A histidine in a surface loop is the landmark of this site on the bacterial 30S ribosomal protein S9. Beside it runs a helix that mixes charged and hydrophobic side chains, and a second, polar loop lies nearby. The binder is an antibody Fv, with residues numbered sequentially along each of its heavy and light chains.

Target sequence: MEKESKPKIKEKFFHGLGRRKRATARVWLFDKKTETNPFTVNEMPIEAYFLGERAKEAYLEPFFTVGISHPLARFTATMKVTGGGKEAQIEAATLAFARSLVDFNETFRPLLSTKGLLRRDPREVERKKPYLRKARKAPQYSKR

Starting design: VH: QVQLQQSGPELVRPGASVKMSCKASGYTFTFGEIHWVKQRPGQALEWIGMINPRNDQTTLNQKFRGKATLNVDKSSNTAYMQLSSLTSEDSAVYYCARYLFGLDYWGQGTTLTVSS VL: DIQMTQSPASLSASVGETVTITCRASENVGRLLTWYQQKQGKSPQLLVYNANILKEGVPSRFSGSGSGTQFSLKINSLQPEDFGGYFCQHTYEPPWTFGGGTKLEVK

The predicted pose of the binder on its target:
Amino acid sequence: MEKESKPKIKEKFFHGLGRRKRATARVWLFDKKTETNPFTVNEMPIEAYFLGERAKEAYLEPFFTVGISHPLARFTATMKVTGGGKEAQIEAATLAFARSLVDFNETFRPLLSTKGLLRRDPREVERKKPYLRKARKAPQYSKR
Amino acid sequence: QVQLQQSGPELVRPGASVKMSCKASGYTFTFGEIHWVKQRPGQALEWIGMINPRNDQTTLNQKFRGKATLNVDKSSNTAYMQLSSLTSEDSAVYYCARYLFGLDYWGQGTTLTVSS
Amino acid sequence: DIQMTQSPASLSASVGETVTITCRASENVGRLLTWYQQKQGKSPQLLVYNANILKEGVPSRFSGSGSGTQFSLKINSLQPEDFGGYFCQHTYEPPWTFGGGTKLEVK
């Protein structure tokens, strides 16, 4: 008998990773209106995990910044957070959402950057890009 | 605390226009949309439209195009709805409500009476 | 426009009973269905969004279910404060139409 590890059916998702102090947030954002739980954090509804109006404003800011006024009508999202306190986790989550929106639509990058919502993974510049011209070298570029 | 405070009752003649207000407090006004809803006595709720305070984008129910105009003033955290060419069919209570995860906070309603 | 057909229009029940109100959409709205309660003379209040997620502070005797075109709101063990109006709304695409409402009255 042969057991086969089949790949899961791939839904197109957009990934974001955010860090703040000791908190890390990872989000899988899906451009789907209809089929799954809306926004969950560690398997809870996001507003049950991150309490209060100030939390809502924080983690929804990236969506409103790019003109998405109904995030739960447009997307579903699964987020995992670890470490830190709830305040640090909210900030990590906000960055994770902003980055997932850039993964969704690169034209959102200037809008999010201008509002400071893509600050700072200090290692973002070192993240390997999907394509380099040659296997041995990455392009050198100015960062200032 | 999130609050939406609506302007007081209006008594107007047919053919006139009226402008009612919805002042938001307790949250950042550019978060979420302001929706407007009509309810005639003893009848169901009817969705009029919405406005996004961040960019002034409006969406109206086709039934209310030419009847309702939605605006916001971000400096006063206030949404406005103007109704024009009033008839007795426009007599109703009008609500504003914030949309974030549903219409989660509602104003107290503005009663409009159009009387000949 | 997506039409929301709510039933029953009126329902009589006693304290302690369990009731179910239904809402049918004319087109698939996924899970983008919201339930409100409106007491006589008051503004509506949000109960359930995204078909089955209770707003914070809503008692657990309320539950929503369904997806696509068929949705239900169930109220277990009715309390005196549960009598009043109930209506659904889809938020799938404009216009965000409401159901016709259900008046829940004490028997």

All structures and effects on binding described here are computed by a prediction model, and none is measured. Each round makes replacements in the parent, the best design up to that point.

What does heavy Y99→T do? The tyrosine, in CDR-H3, rests against that histidine, target H70. Predicted binding is reduced. Threonine only grazes H70, and light Y49 loses its contact with target L72. A short, branched side chain probably cannot supply the surface that an aromatic ring offers a histidine.

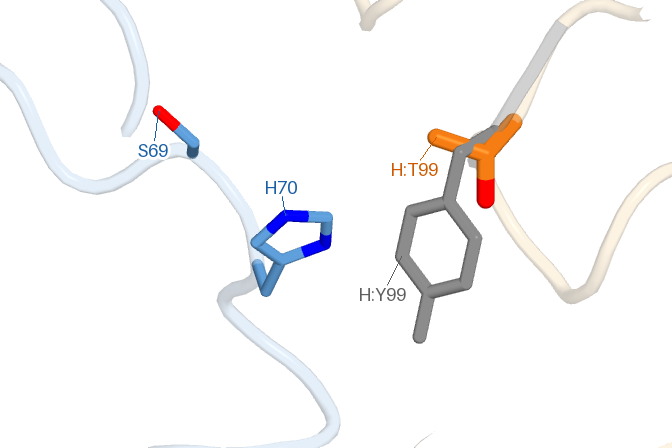
Heavy Y99→T beside target S69 and H70, with the old side chain in gray, the new one in orange and target residues in blue. The close-ups each come from a single predicted structure, whose polar contacts are dashed; the description keeps to bonds found in a majority of the models.

How does heavy G32→S/E33→Y/D104→E with light R31→E fare? Heavy E33 hydrogen-bonds to target S69 and H70, while G32 and D104 just brush target F64 and K56, respectively. Light R31 lies against target T34 and E35. The variant is far inferior by the score. The model cannot place it reliably, so there are no new contacts to read. Removing the carboxylate at heavy 33 or putting an acid near target E35 could each be costly, but the causes cannot be separated.

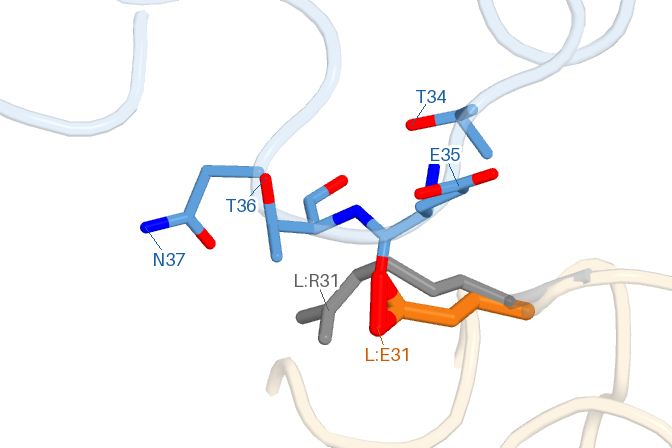
Light R31→E near target T34, E35, T36 and N37.

What follows from heavy G32→W/F101→L with light N50→D/T91→A? Heavy F101 sits against target K56, Y59, L60 and L72, and light N50 against target P38. Heavy G32 and light T91 make only glancing contact, with target F64 and A73. This set ranks worse.

The tryptophan reaches target E57, L60 and F64, and light E93 gains a salt bridge to target K33. However, heavy L101 retains only K56, heavy T28 loses its hydrogen bonds to E57, and light D50 comes close to the like charge of target E47. Those losses and the repulsion plausibly outweigh the gains.

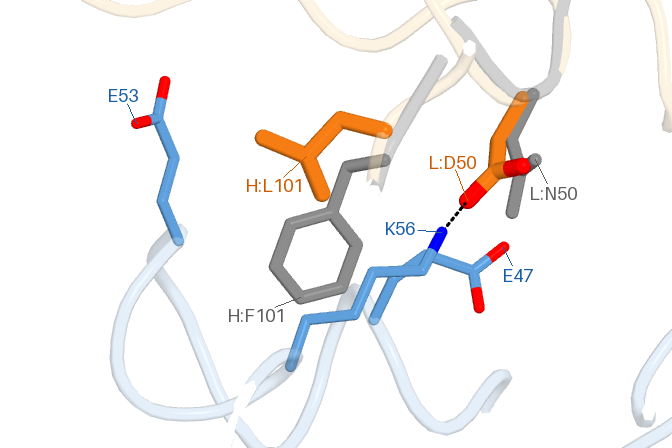
Heavy F101→L and light N50→D near target E47, E53 and K56, with the parent overlaid on the variant's pose.

Next, what of heavy T28→N/F31→Y/H35→Q with light L32→W? Heavy T28 hydrogen-bonds to target E57, F31 covers target E57, L60, E61 and F64, and H35 skims target H70. Light L32 touches target A73. The combination is predicted to weaken binding greatly. Heavy N28 no longer bonds to E57, and Y31 gives up L60 and E61. Light W32 adds target K33 and L72, but that apparently cannot compensate if CDR-H1 loosens its hold on the helix. No single replacement can be blamed.

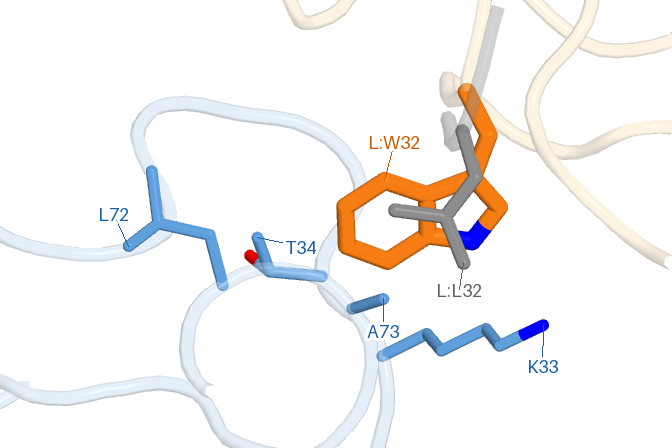
Light L32→W among target K33, T34, L72 and A73.

What happens with heavy R98→M alone? This CDR-H3 arginine forms a salt bridge with target E53, though it also sits near the positive charge of target K56. Predicted binding is sharply reduced, and no dependable pose emerges. Methionine is long and flexible but uncharged, so the result suggests that pairing with E53 matters much more than any repulsion from K56.

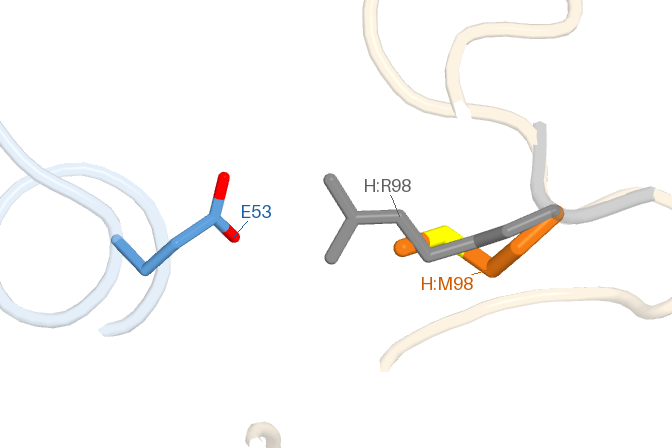
Heavy R98→M near target E53, with the variant overlaid on the parent's pose.

Where does heavy L100→I with light V29→I/R31→A/Y92→D lead? Heavy L100 contacts target K56, L60 and F64. Light V29 has no consistent partner, R31 lies along target T34 and E35, and Y92 leans on target K33. The variant is superior by the score and becomes the parent, carrying all four replacements forward.

Light D92 now forms a salt bridge with K33, which I29 also brushes. Light A31 stays against E35 and makes a backbone-to-backbone hydrogen bond with T34. Heavy I100 keeps only K56. Giving the lysine an acidic partner is a reasonable explanation for the gain, although this round does not isolate it.

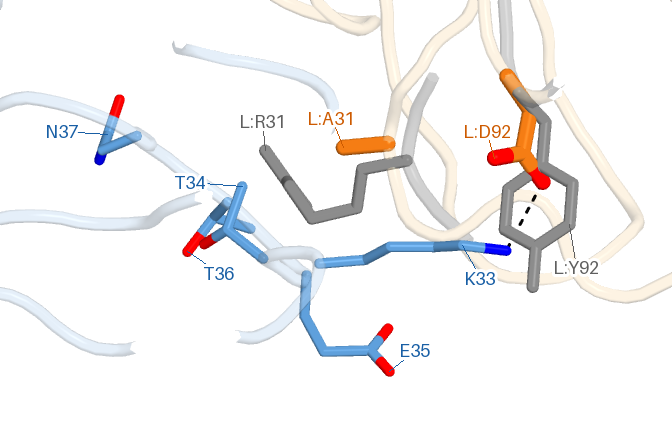
Light R31→A/Y92→D along the target loop from K33 to N37.

How does light P94→Y compare? The proline, in CDR-L3, has no lasting contact with the target. The replacement is predicted to strengthen binding, and it joins the parent. The tyrosine touches target H70 only lightly, while heavy E33 stops packing against target S69. These small shifts do not explain the improvement, though removing a proline might let the loop settle differently.

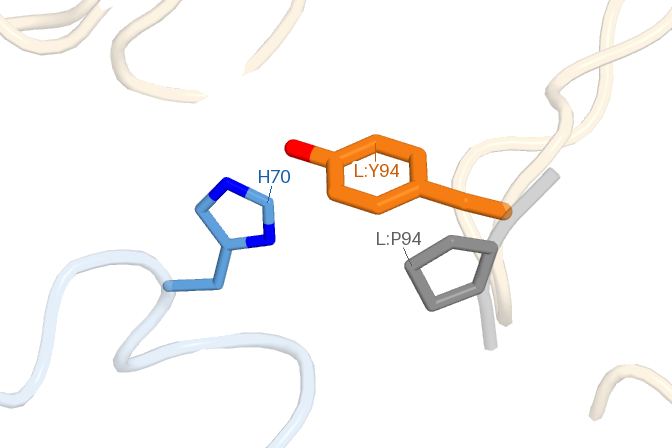
Light P94→Y near target H70.

What is the effect of light A31→N? The alanine contacts target E35, and its backbone bonds to that of target T34. Predicted binding is essentially unchanged, so the parent keeps alanine. Asparagine retains the E35 contact but not the hydrogen bond, which suggests that this bond is dispensable.

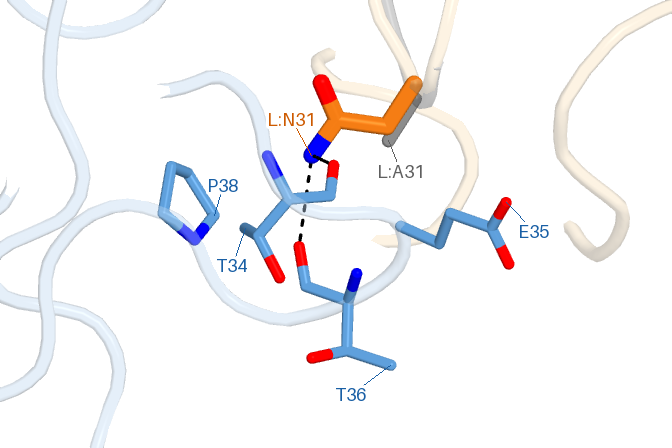
Light A31→N beside target T34, E35, T36 and P38.

How does heavy R98→Y with light A31→K/D92→W/W96→Q turn out? Heavy R98 and light D92 form the salt bridges to target E53 and K33. Light A31 adjoins target T34 and E35, and light W96 lies against target H70. The variant ranks far worse, and its placement is too uncertain to interpret. Losing the arginine may be sufficient, as it was with methionine, but the partners of K33 and H70 change here as well.

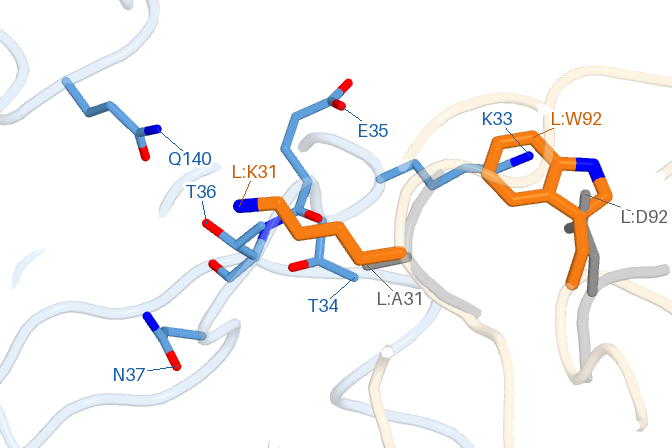
Light A31→K/D92→W near the target loop from K33 to N37, with the variant overlaid on the parent's pose.

And heavy F101→L/Y105→S with light D92→F/W96→Y? In this parent, heavy F101 meets target E47, K56, L60 and L72, while Y105 grazes target E53. Light D92 pairs with target K33, and W96 flanks target H70. By the score, the result is much inferior.

Heavy L101 loses L60, and S105 has no regular contact. Light F92 rests on K33 but cannot pair with its charge, while Y96 keeps H70 and adds a hydrogen bond to it. The missing salt bridge and thinner hydrophobic packing are likely costs. Both variants with leucine at heavy 101 lose L60 and rank worse, though each carries other replacements.

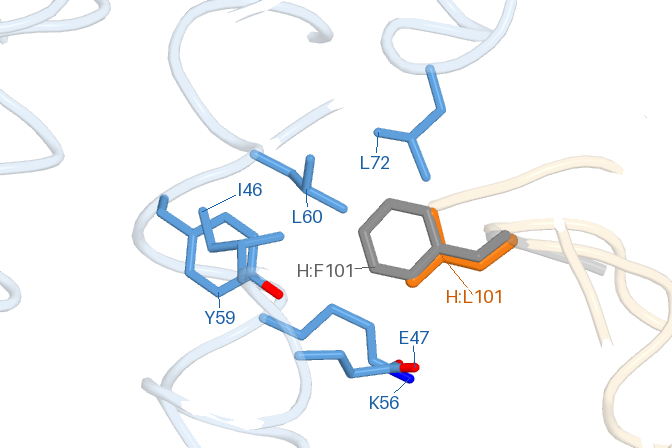
Heavy F101→L among target I46, E47, K56, Y59, L60 and L72.

What does heavy G32→A bring? The glycine, in CDR-H1, is only just in contact with target F64. The variant ranks about level with the parent and is not kept. Alanine finds no steady partner, so there seems to be room for a methyl group but nothing to gain from it.

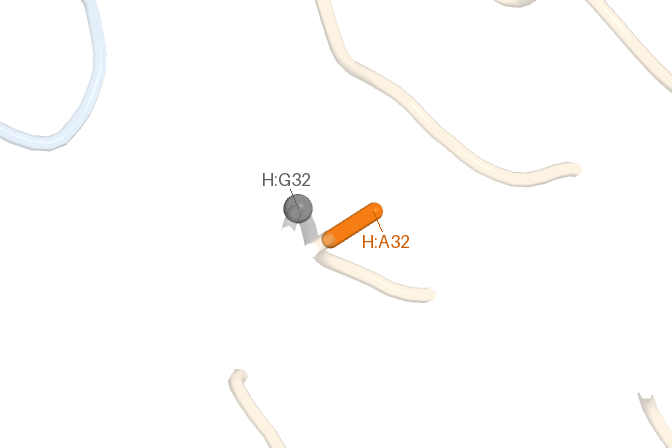
Heavy G32→A, with no target residue close enough to be drawn.

What comes of light Y49→V? This framework tyrosine hydrogen-bonds to target E47 and presses against target L72. A large drop in predicted binding follows. Valine scarcely reaches E47 and loses L72. Elsewhere, light Y94 gains a hydrogen bond and packing with target H70, and light A31 trades target E35 for T36, without making up the loss. Tyrosine probably suits this spot because it offers both a hydroxyl for the acid and a ring for the leucine.

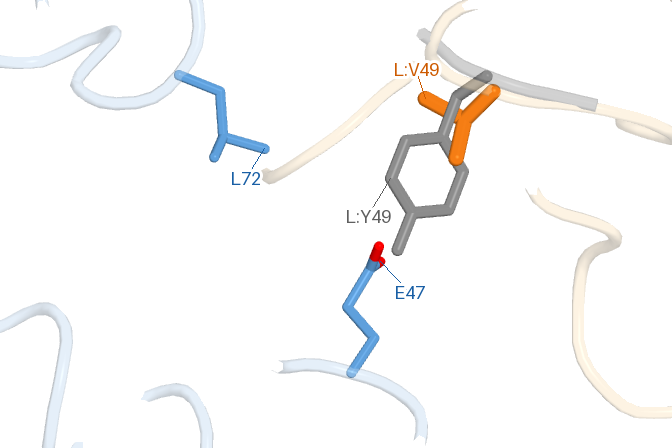
Light Y49→V near target E47 and L72.

How does light A31→R, the starting residue at this position, perform? The alanine still lies against target E35, with its backbone bonded to target T34. Predicted binding stays about the same, and the parent is retained. Arginine touches E35 without forming a salt bridge, the backbone bond disappears, and light L32 loses contact with target K33. Since alanine, asparagine and arginine rank alike, the earlier gain from four replacements probably owes little to this position.

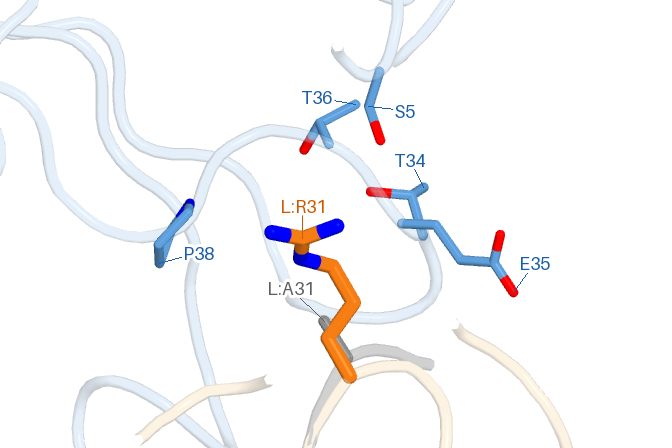
Light A31→R beside target T34, E35, T36 and P38.

What about light I53→V? In the parent, this CDR-L2 isoleucine contacts target P45. The score shows no real difference, and isoleucine stays. Valine keeps P45, while light N52 picks up target T36. The slightly smaller hydrophobic side chain appears to serve equally well.

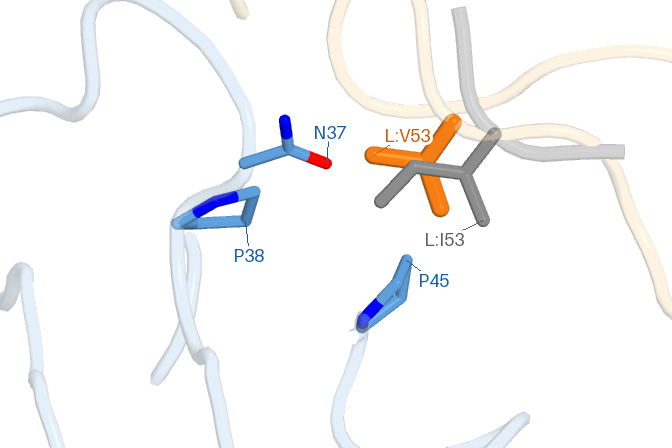
Light I53→V near target N37, P38 and P45.

The best design overall carries heavy L100→I and light V29→I/R31→A/Y92→D/P94→Y. It ranks far better than the start, and its interface is predicted with confidence.

Final design: VH: QVQLQQSGPELVRPGASVKMSCKASGYTFTFGEIHWVKQRPGQALEWIGMINPRNDQTTLNQKFRGKATLNVDKSSNTAYMQLSSLTSEDSAVYYCARYIFGLDYWGQGTTLTVSS VL: DIQMTQSPASLSASVGETVTITCRASENIGALLTWYQQKQGKSPQLLVYNANILKEGVPSRFSGSGSGTQFSLKINSLQPEDFGGYFCQHTDEYPWTFGGGTKLEVK

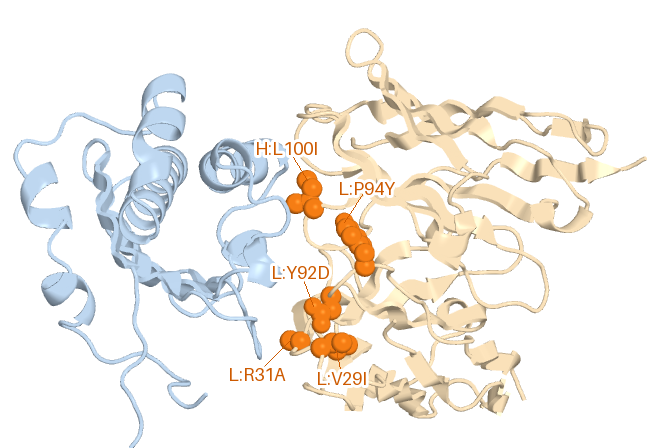
The whole final complex, with the target in pale blue, the binder in pale orange and side chains that differ from the start as orange spheres.

For this target, the predictions most clearly favor arginine at heavy 98 to pair with target E53, tyrosine at light 49 to span target E47 and L72, and an aromatic ring at heavy 99 against target H70. Tyrosine is also preferred to proline at light 94, for reasons the contacts leave open.

Evidence from combined replacements is less certain. It favors an acid at light 92 opposite target K33, phenylalanines at heavy 31 and 101 on the helix's hydrophobic surface, and hydrogen-bonding partners at heavy 28 and 33 for target E57 and H70. There is some freedom at light 31 (alanine, asparagine or arginine), light 53 (isoleucine or valine) and heavy 32 (glycine or alanine). The predictions argue against neutralizing heavy 98, shrinking the aromatic contacts and, more tentatively, placing an acid beside target E47.